A minibinder against an Rha family transcriptional regulator

The target is an Rha family transcriptional regulator from Acinetobacter gerneri.

Target sequence: MPKYSRWDDRITFSSLDIAALINKDHKHVKRDIRLIMTNNCVKELEKYKGVYLDKYKRKQSMYLLNTNLIKLLKQHYQRRSPEVSNLIAEHMMTVYKAHNEDIERKVNKFFEMWEPGCK

Starting binder: PNAYDGLSPDEAREFFIEQFDAMLREFLPPEEAAEILAEFREVAADGQPYINMLYALLQYADELDKGSEEFESVKQLIRDVFRYYRRLRAQ

A model of the two together, with the target as the first chain:
């Protein structure tokens, strides 16, 4: 599927980075993510799995959340830990802003290149 | 006025997917068009469908002969999606 793989520039949020962001044990963040997936009938759980190397060079599992899943995780923390929910929201906004600005620049550059006289 | 001007974000998203489908079927064999459309639908189902669609369309256009009718069709679709996206962003 050579051409389809190039479309995989969708934003993901790693459970490892989230755990560091909110100062929570990574295994507990992974547990919270599994709960959210179960409670929301998320299918194809394998497509969200990722791997990283720990400080001892051992392969460890993590989750790579799409936009919808990280929103659900934010909601999960909202009632008991609103400061954690706010950290996630701020992180999402920073990441989305940078990415969206990059794509908008690419679109504008595309038209500058292929429609130079277009008004 | 454009056909998509009065559509909700969900309706417009489906309209743009349908426009891409029609374009693919005009230029490609049915099986190939269906595979490409399925990938496009998957990226458009993410929580940022308009940004995702724009990226996908830019990548698709990059691989086309720039003098082709297909390129001009994709360019028009990018323009329409971007126009709608900017309207959403301004709200």
């Amino acid at each position: 599927m050579p051409k389809y793989s190039r479309w995989d520039d969708r934003i993901t949020f790693s459970s490892l980075d989230i755990a560091a962001l909110i100062n929570k044990d990574h295994k507990h963040v992974k547990r919270d993510i599994r709960l959210i997936m179960t409670n929301n009938c998320v299918k194809e759980l394998e497509k969200y799995k990722g791997v990283y190397l720990d400080k001892y060079k051992r392969k460890q599992s993590m989750y790579l959340l799409n936009t919808n899943l990280i929103k659900l995780l934010k909601q999960h923390y909202q009632r008991r830990s609103p400061e954690v929910s706010n950290l996630i929201a701020e992180h999402m906004m920073t990441v989305y802003k940078a990415h969206n600005e990059d794509i908008e620049r690419k679109v504008n550059k595309f038209f500058e290149m292929w429609e130079p006289g277009c008004k | 006025p454009n056909a998509y001007d009065g559509l909700s974000p969900d309706e417009a998203r489906e309209f743009f997917i349908e426009q891409f489908d029609a374009m693919l079927r005009e230029f490609l064999p049915p099986e190939e068009a269906a595979e490409i459309l399925a990938e496009f639908r998957e990226v458009a189902a993410d929580g940022q469908p308009y940004i995702n669609m724009l990226y996908a369309l830019l990548q698709y256009a990059d691989e086309l002969d720039k003098g082709s009718e297909e390129f001009e069709s994709v360019k028009q679709l990018i323009r329409d999606v971007f126009r709608y996206y900017r309207r959403l962003r301004a709200q």

All structures and outcomes here are computed, and no experiment supports any statement about binding.

The first variant pairs A45Q with K66L and ranks far worse than its parent, the starting binder. In the parent, Ala45 only grazes the target's Asn68, while Lys66 lies against the target's Trp114. The variant has no reliable binding pose, so either the longer side chain at 45 or the loss of lysine beside the indole ring could be responsible.

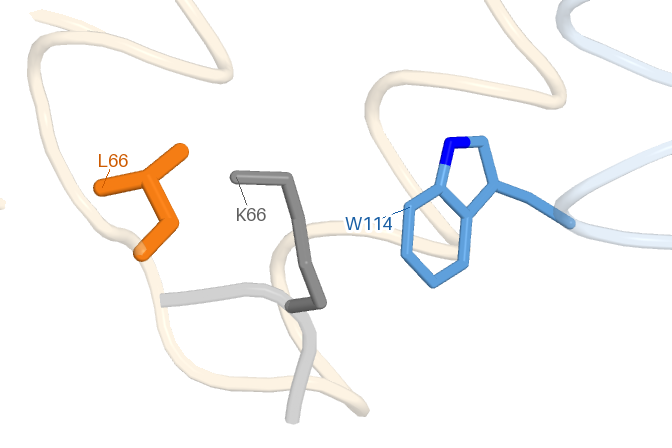
K66L near the target's Trp114, overlaid on the parent's pose, with the old side chain gray, the new one orange and target residues blue. Each close-up shows one of several predicted models, with close polar atoms joined by dashes; some don't hold up in repeat predictions, and the text doesn't count them.

E35D with L58K is predicted to be very harmful, and the binder's placement becomes uncertain. Glu35 has no lasting contact with the target, whereas Leu58, in helix 3, rests on the target's Lys106, Val107 and Phe110. The likelier cause is the new lysine, which would bring a positive charge onto a largely nonpolar patch beside another lysine.

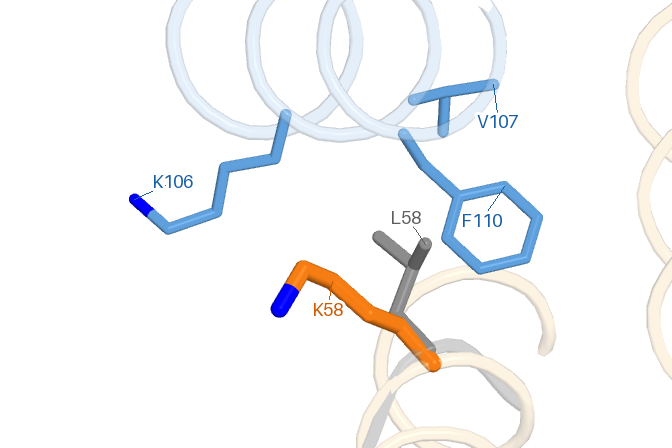
L58K overlaid on the parent's pose, with the target's Lys106, Val107 and Phe110.

A3P is predicted to be harmless. Neither alanine nor proline in this binder loop keeps in touch with the target. Elsewhere, Val43 leaves the target's Trp7 and Lys75 loses its salt bridge to the target's Glu115, apparently at little cost. The parent is retained.

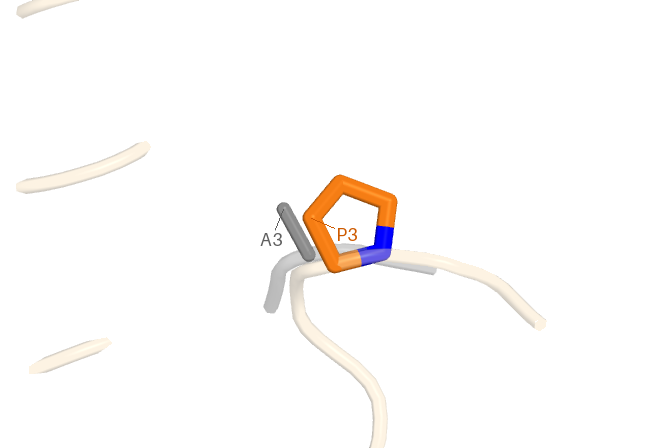
A3P, with no target residue near enough to draw.

With L58S and F71R, the modelled interaction gets much weaker. The parent's Leu58 and Phe71 both cover the target's Phe110, and Phe71 also reaches Trp114. No dependable pose emerges for the variant. A small polar serine and a charged arginine are probably poor partners for this aromatic surface, though their effects cannot be separated.

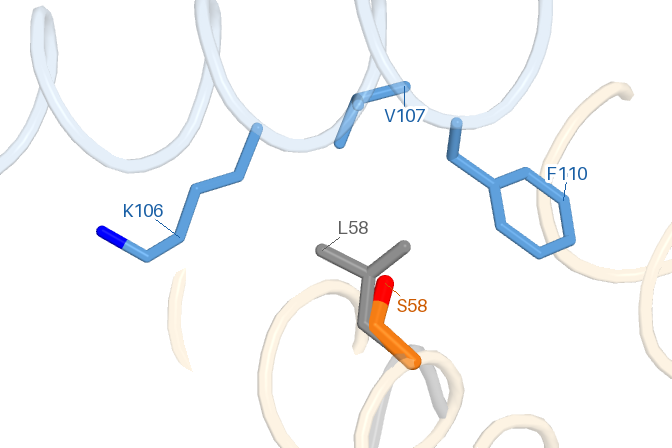
L58S beside the target's Lys106, Val107 and Phe110, superimposed on the parent's pose.

The single replacement A61M ranks worse. Methionine meets the target's Phe110 just as alanine does, but neighbors in helix 3 lose contacts: Leu54 with the target's Val107, Tyr55 with Asp9 and Leu58 with Lys106. New contacts from the binder's Glu39 and Asn52 do not compensate. The larger side chain may nudge the helix out of its seat.

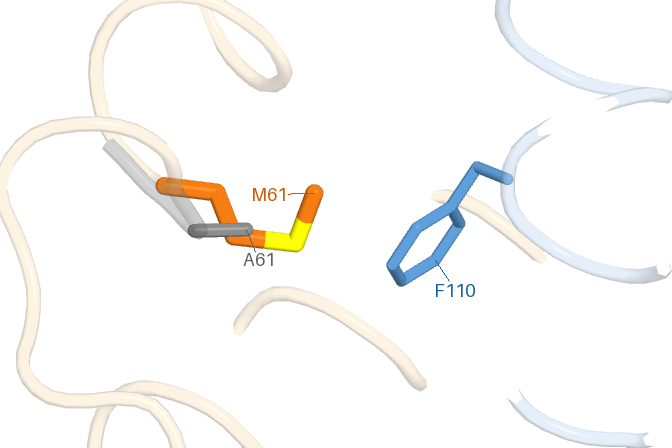
A61M and the target's Phe110.

Combining A56I and I78E is predicted to destabilize the complex greatly. In the parent, Ala56 sits against the target's Trp7, and Ile78, in helix 4, against Phe110 and Phe111. The variant cannot be placed with confidence. Isoleucine may crowd the tryptophan, and glutamate would pay heavily to shed its water between phenyl rings.

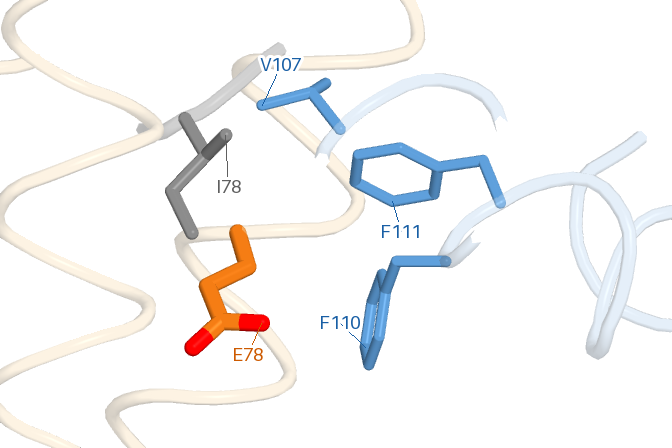
I78E with the target's Val107, Phe110 and Phe111.

V43I leaves the ranking essentially unchanged and is not kept. Both side chains lean on the target's Trp7 from helix 2, so the extra carbon seems to fit without adding anything useful.

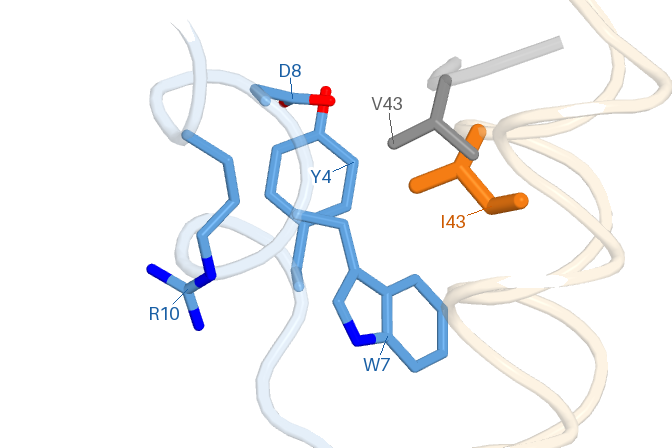
V43I among the target's Tyr4, Trp7, Asp8 and Arg10.

The replacement E63T is predicted to be harmless. Glu63 lies along the target's Arg6 and forms a salt bridge with it, while threonine makes no persistent contact. Ion pairs exposed to water often contribute little, which may be the case here. The parent stays.

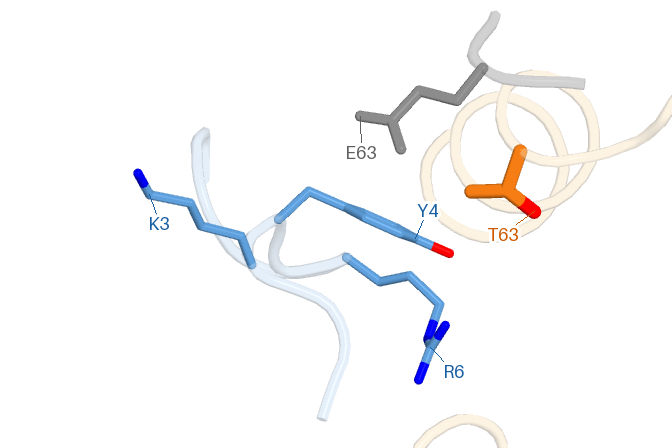
E63T near the target's Lys3, Tyr4 and Arg6.

A variant carrying L54F and Y55F ranks below the parent. Phe54 keeps the leucine's contact with the target's Val107 and adds Ile103. Phe55 holds on to the target's Asp9 and Ile103 but lacks the tyrosine's contact with Trp7, and the binder's Arg89 no longer lies along Glu104. Either added bulk at 54 or the missing hydroxyl at 55 could account for the decline.

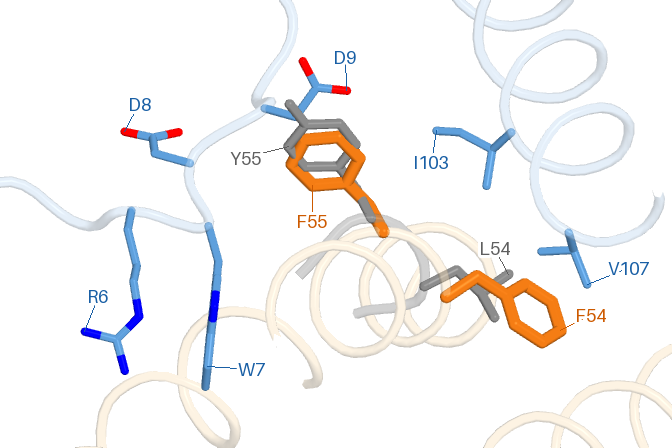
L54F and Y55F with the target's Trp7, Asp9, Ile103 and Val107.

I78R together with R89T makes the modelled interaction far weaker. Arg78 still touches the target's Phe111, reaches Val107 and hydrogen-bonds to Asn108, but it gives up Phe110. Thr89 does not reproduce the arginine's salt bridge to the target's Glu104. The binder also shifts, taking Lys75 off Phe110. As with glutamate, a charge at 78 seems ill suited to the aromatic patch, although neither has been tested alone.

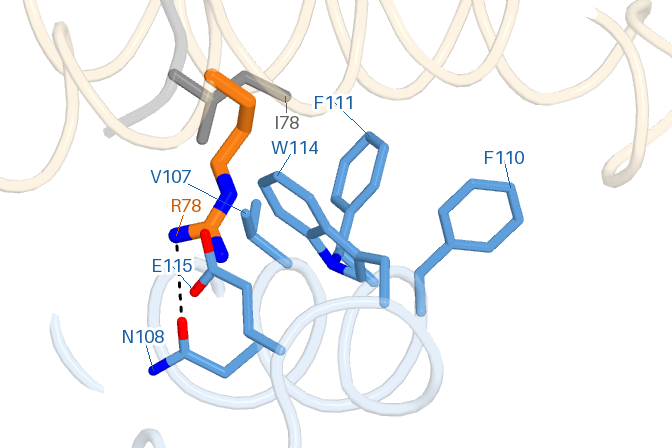
I78R with the target's Val107, Asn108, Phe110 and Phe111.

E63D ranks about level with the parent and is set aside. Aspartate preserves the charge, but the shorter side chain loses the salt bridge to the target's Arg6. This agrees with the threonine result and suggests that the bridge is dispensable.

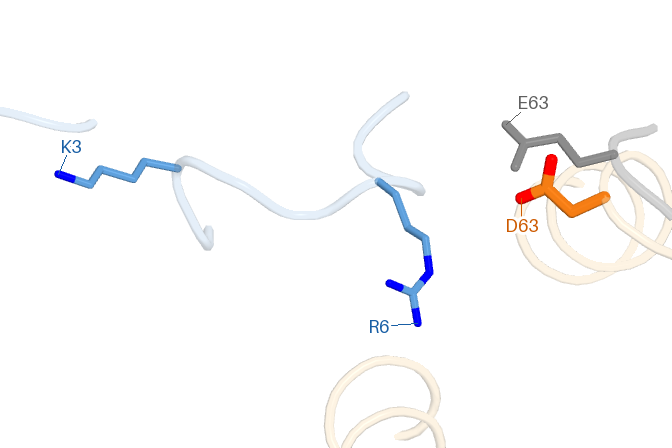
E63D near the target's Lys3 and Arg6.

I51V is predicted to stabilize the complex, and this variant becomes the parent. Isoleucine contacts the target's Asn100 and Ile103, whereas valine contacts Ile11 and Ile103. The binder's Asp46 now meets the target's Asn66 and hydrogen-bonds to the backbone of Thr67, and Glu39 pairs with Arg6. In exchange, Gln48 loses its hydrogen bond to Asn100, and Leu54 and Leu58 leave Val107. The smaller side chain plausibly lets the loop before helix 3 settle closer to the target.

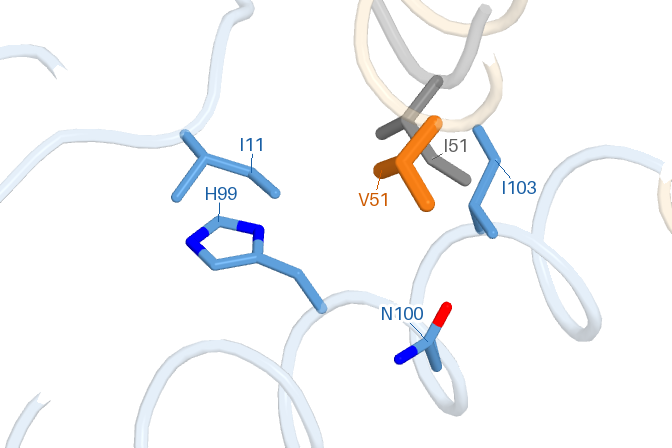
I51V among the target's Ile11, His99, Asn100 and Ile103.

Adding A56G and R89N makes no appreciable difference to the ranking, and neither is carried forward. Ala56 has no steady contact in this parent, and glycine merely brushes the target's Tyr4 and Trp7. Asn89 gives up the arginine's contact with the target's Asn100 and its salt bridge to Glu104, while Glu39 parts from Arg6. These ion pairs also appear to matter little.

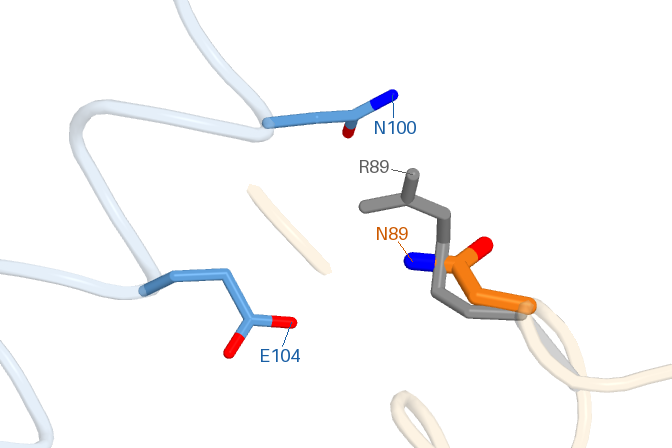
R89N with the target's Asn100 and Glu104.

The pair I36V and R86E is predicted to be helpful, and both pass into the new parent. Ile36 only skims the target's Arg6, but Val36 nestles against Trp7. Arg86 hardly reaches the target's Glu104 and Glu86 has no regular contact, while the binder's Tyr85 gains a hydrogen bond to Glu104. The improvement could come from a better fit to the indole, from that bond, or from both.

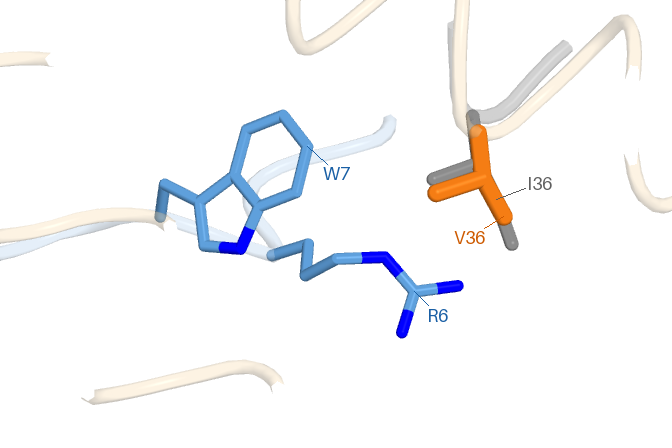
I36V beside the target's Arg6 and Trp7.

With K75V, the modelled interaction gets weaker. Lys75 stretches across the target's Phe110 and Phe111, hydrogen-bonds to the backbone of Trp114 and forms a salt bridge with Glu115. Valine only touches Phe110 and Glu115, and the binder's loop at 46 to 48 also loses contacts. Lysine probably suits this site because its long hydrocarbon stem covers the rings while its amine reaches polar partners beyond them.

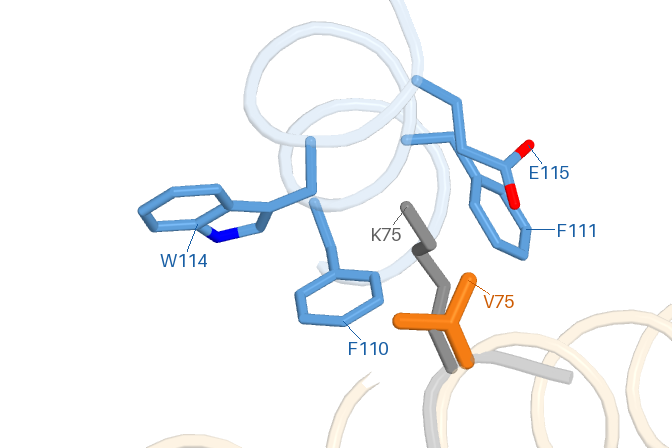
K75V with the target's Phe110, Phe111, Trp114 and Glu115.

V51M with Q59L ranks far worse. Met51 trades the target's Ile11 for Asn100, resembling the original isoleucine, and Asp46 loses its hold on Asn66 and Thr67. Gln59 hydrogen-bonds to the backbone of the target's Asp8 and Asp9, which leucine cannot do, so only its contact with Trp7 survives. Both renewed bulk at 51 and the lost backbone bonds may contribute.

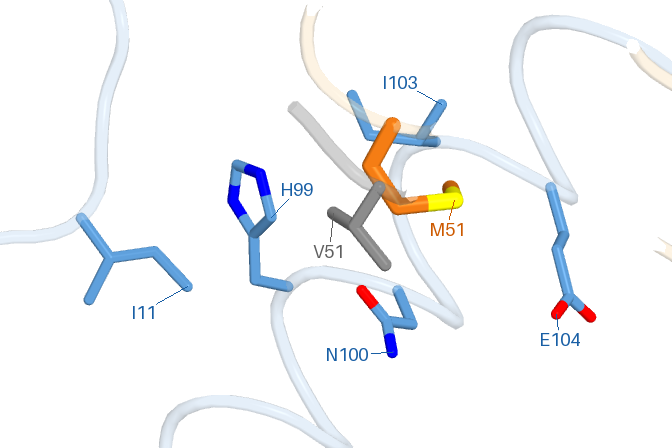
V51M with the target's Ile11, Asn100 and Ile103.

L54E and F71Y together are predicted to destabilize the complex severely. Glu54 stays against the target's Ile103, placing a carboxylate where leucine offers a nonpolar match. Tyr71 keeps the target's Phe110 but loses Trp114, and the binder's Gln48 and Tyr55 also lose contacts. Added polarity at hydrophobic sites is a reasonable explanation, though the share of each replacement is unknown.

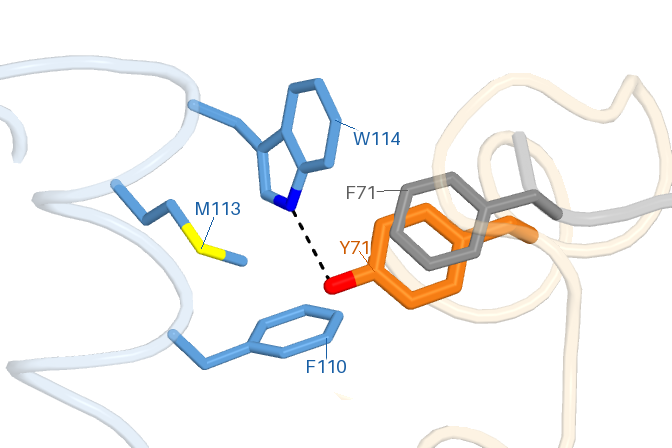
F71Y with the target's Phe110, Met113 and Trp114.

The best design carries I36V, I51V and R86E. It ranks far better than the starting binder, and its interface is predicted with confidence.

Final binder: PNAYDGLSPDEAREFFIEQFDAMLREFLPPEEAAEVLAEFREVAADGQPYVNMLYALLQYADELDKGSEEFESVKQLIRDVFRYYERLRAQ

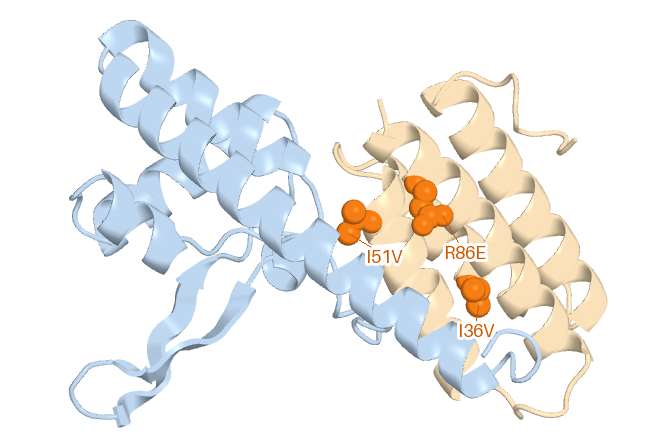
The final complex, with the target pale blue, the binder pale orange and the side chains that differ from the start as orange spheres.

The predictions favor nonpolar cover for the target's surface from Ile103 to Trp114, supplied by the binder's Leu54, Leu58, Phe71, Ile78 and Phe82. Every variant with a polar or charged replacement at 54, 58, 71 or 78 ranks far worse, though each also carries a second change. Compact side chains are preferred at 51, where valine meets the target's Ile11 and Ile103, and at 61, where alanine faces Phe110. The target's Trp7 is another hub, contacted by the binder's Val36, Glu39, Phe40, Ala56 and Gln59.

The favored polar residues combine packing with hydrogen bonds. Lys75 has the most direct support. In the final model, Asp46 and Gln59 also bond to the target's backbone, Tyr55 to its His99 and Asp102, and Tyr85 to its Asn100 and Glu104. The salt bridges from binder positions 63 and 89 appear optional. What the predictions discourage is charge on the hydrophobic patch, extra bulk at 51 or 61, and short nonpolar substitutes for lysine at 75.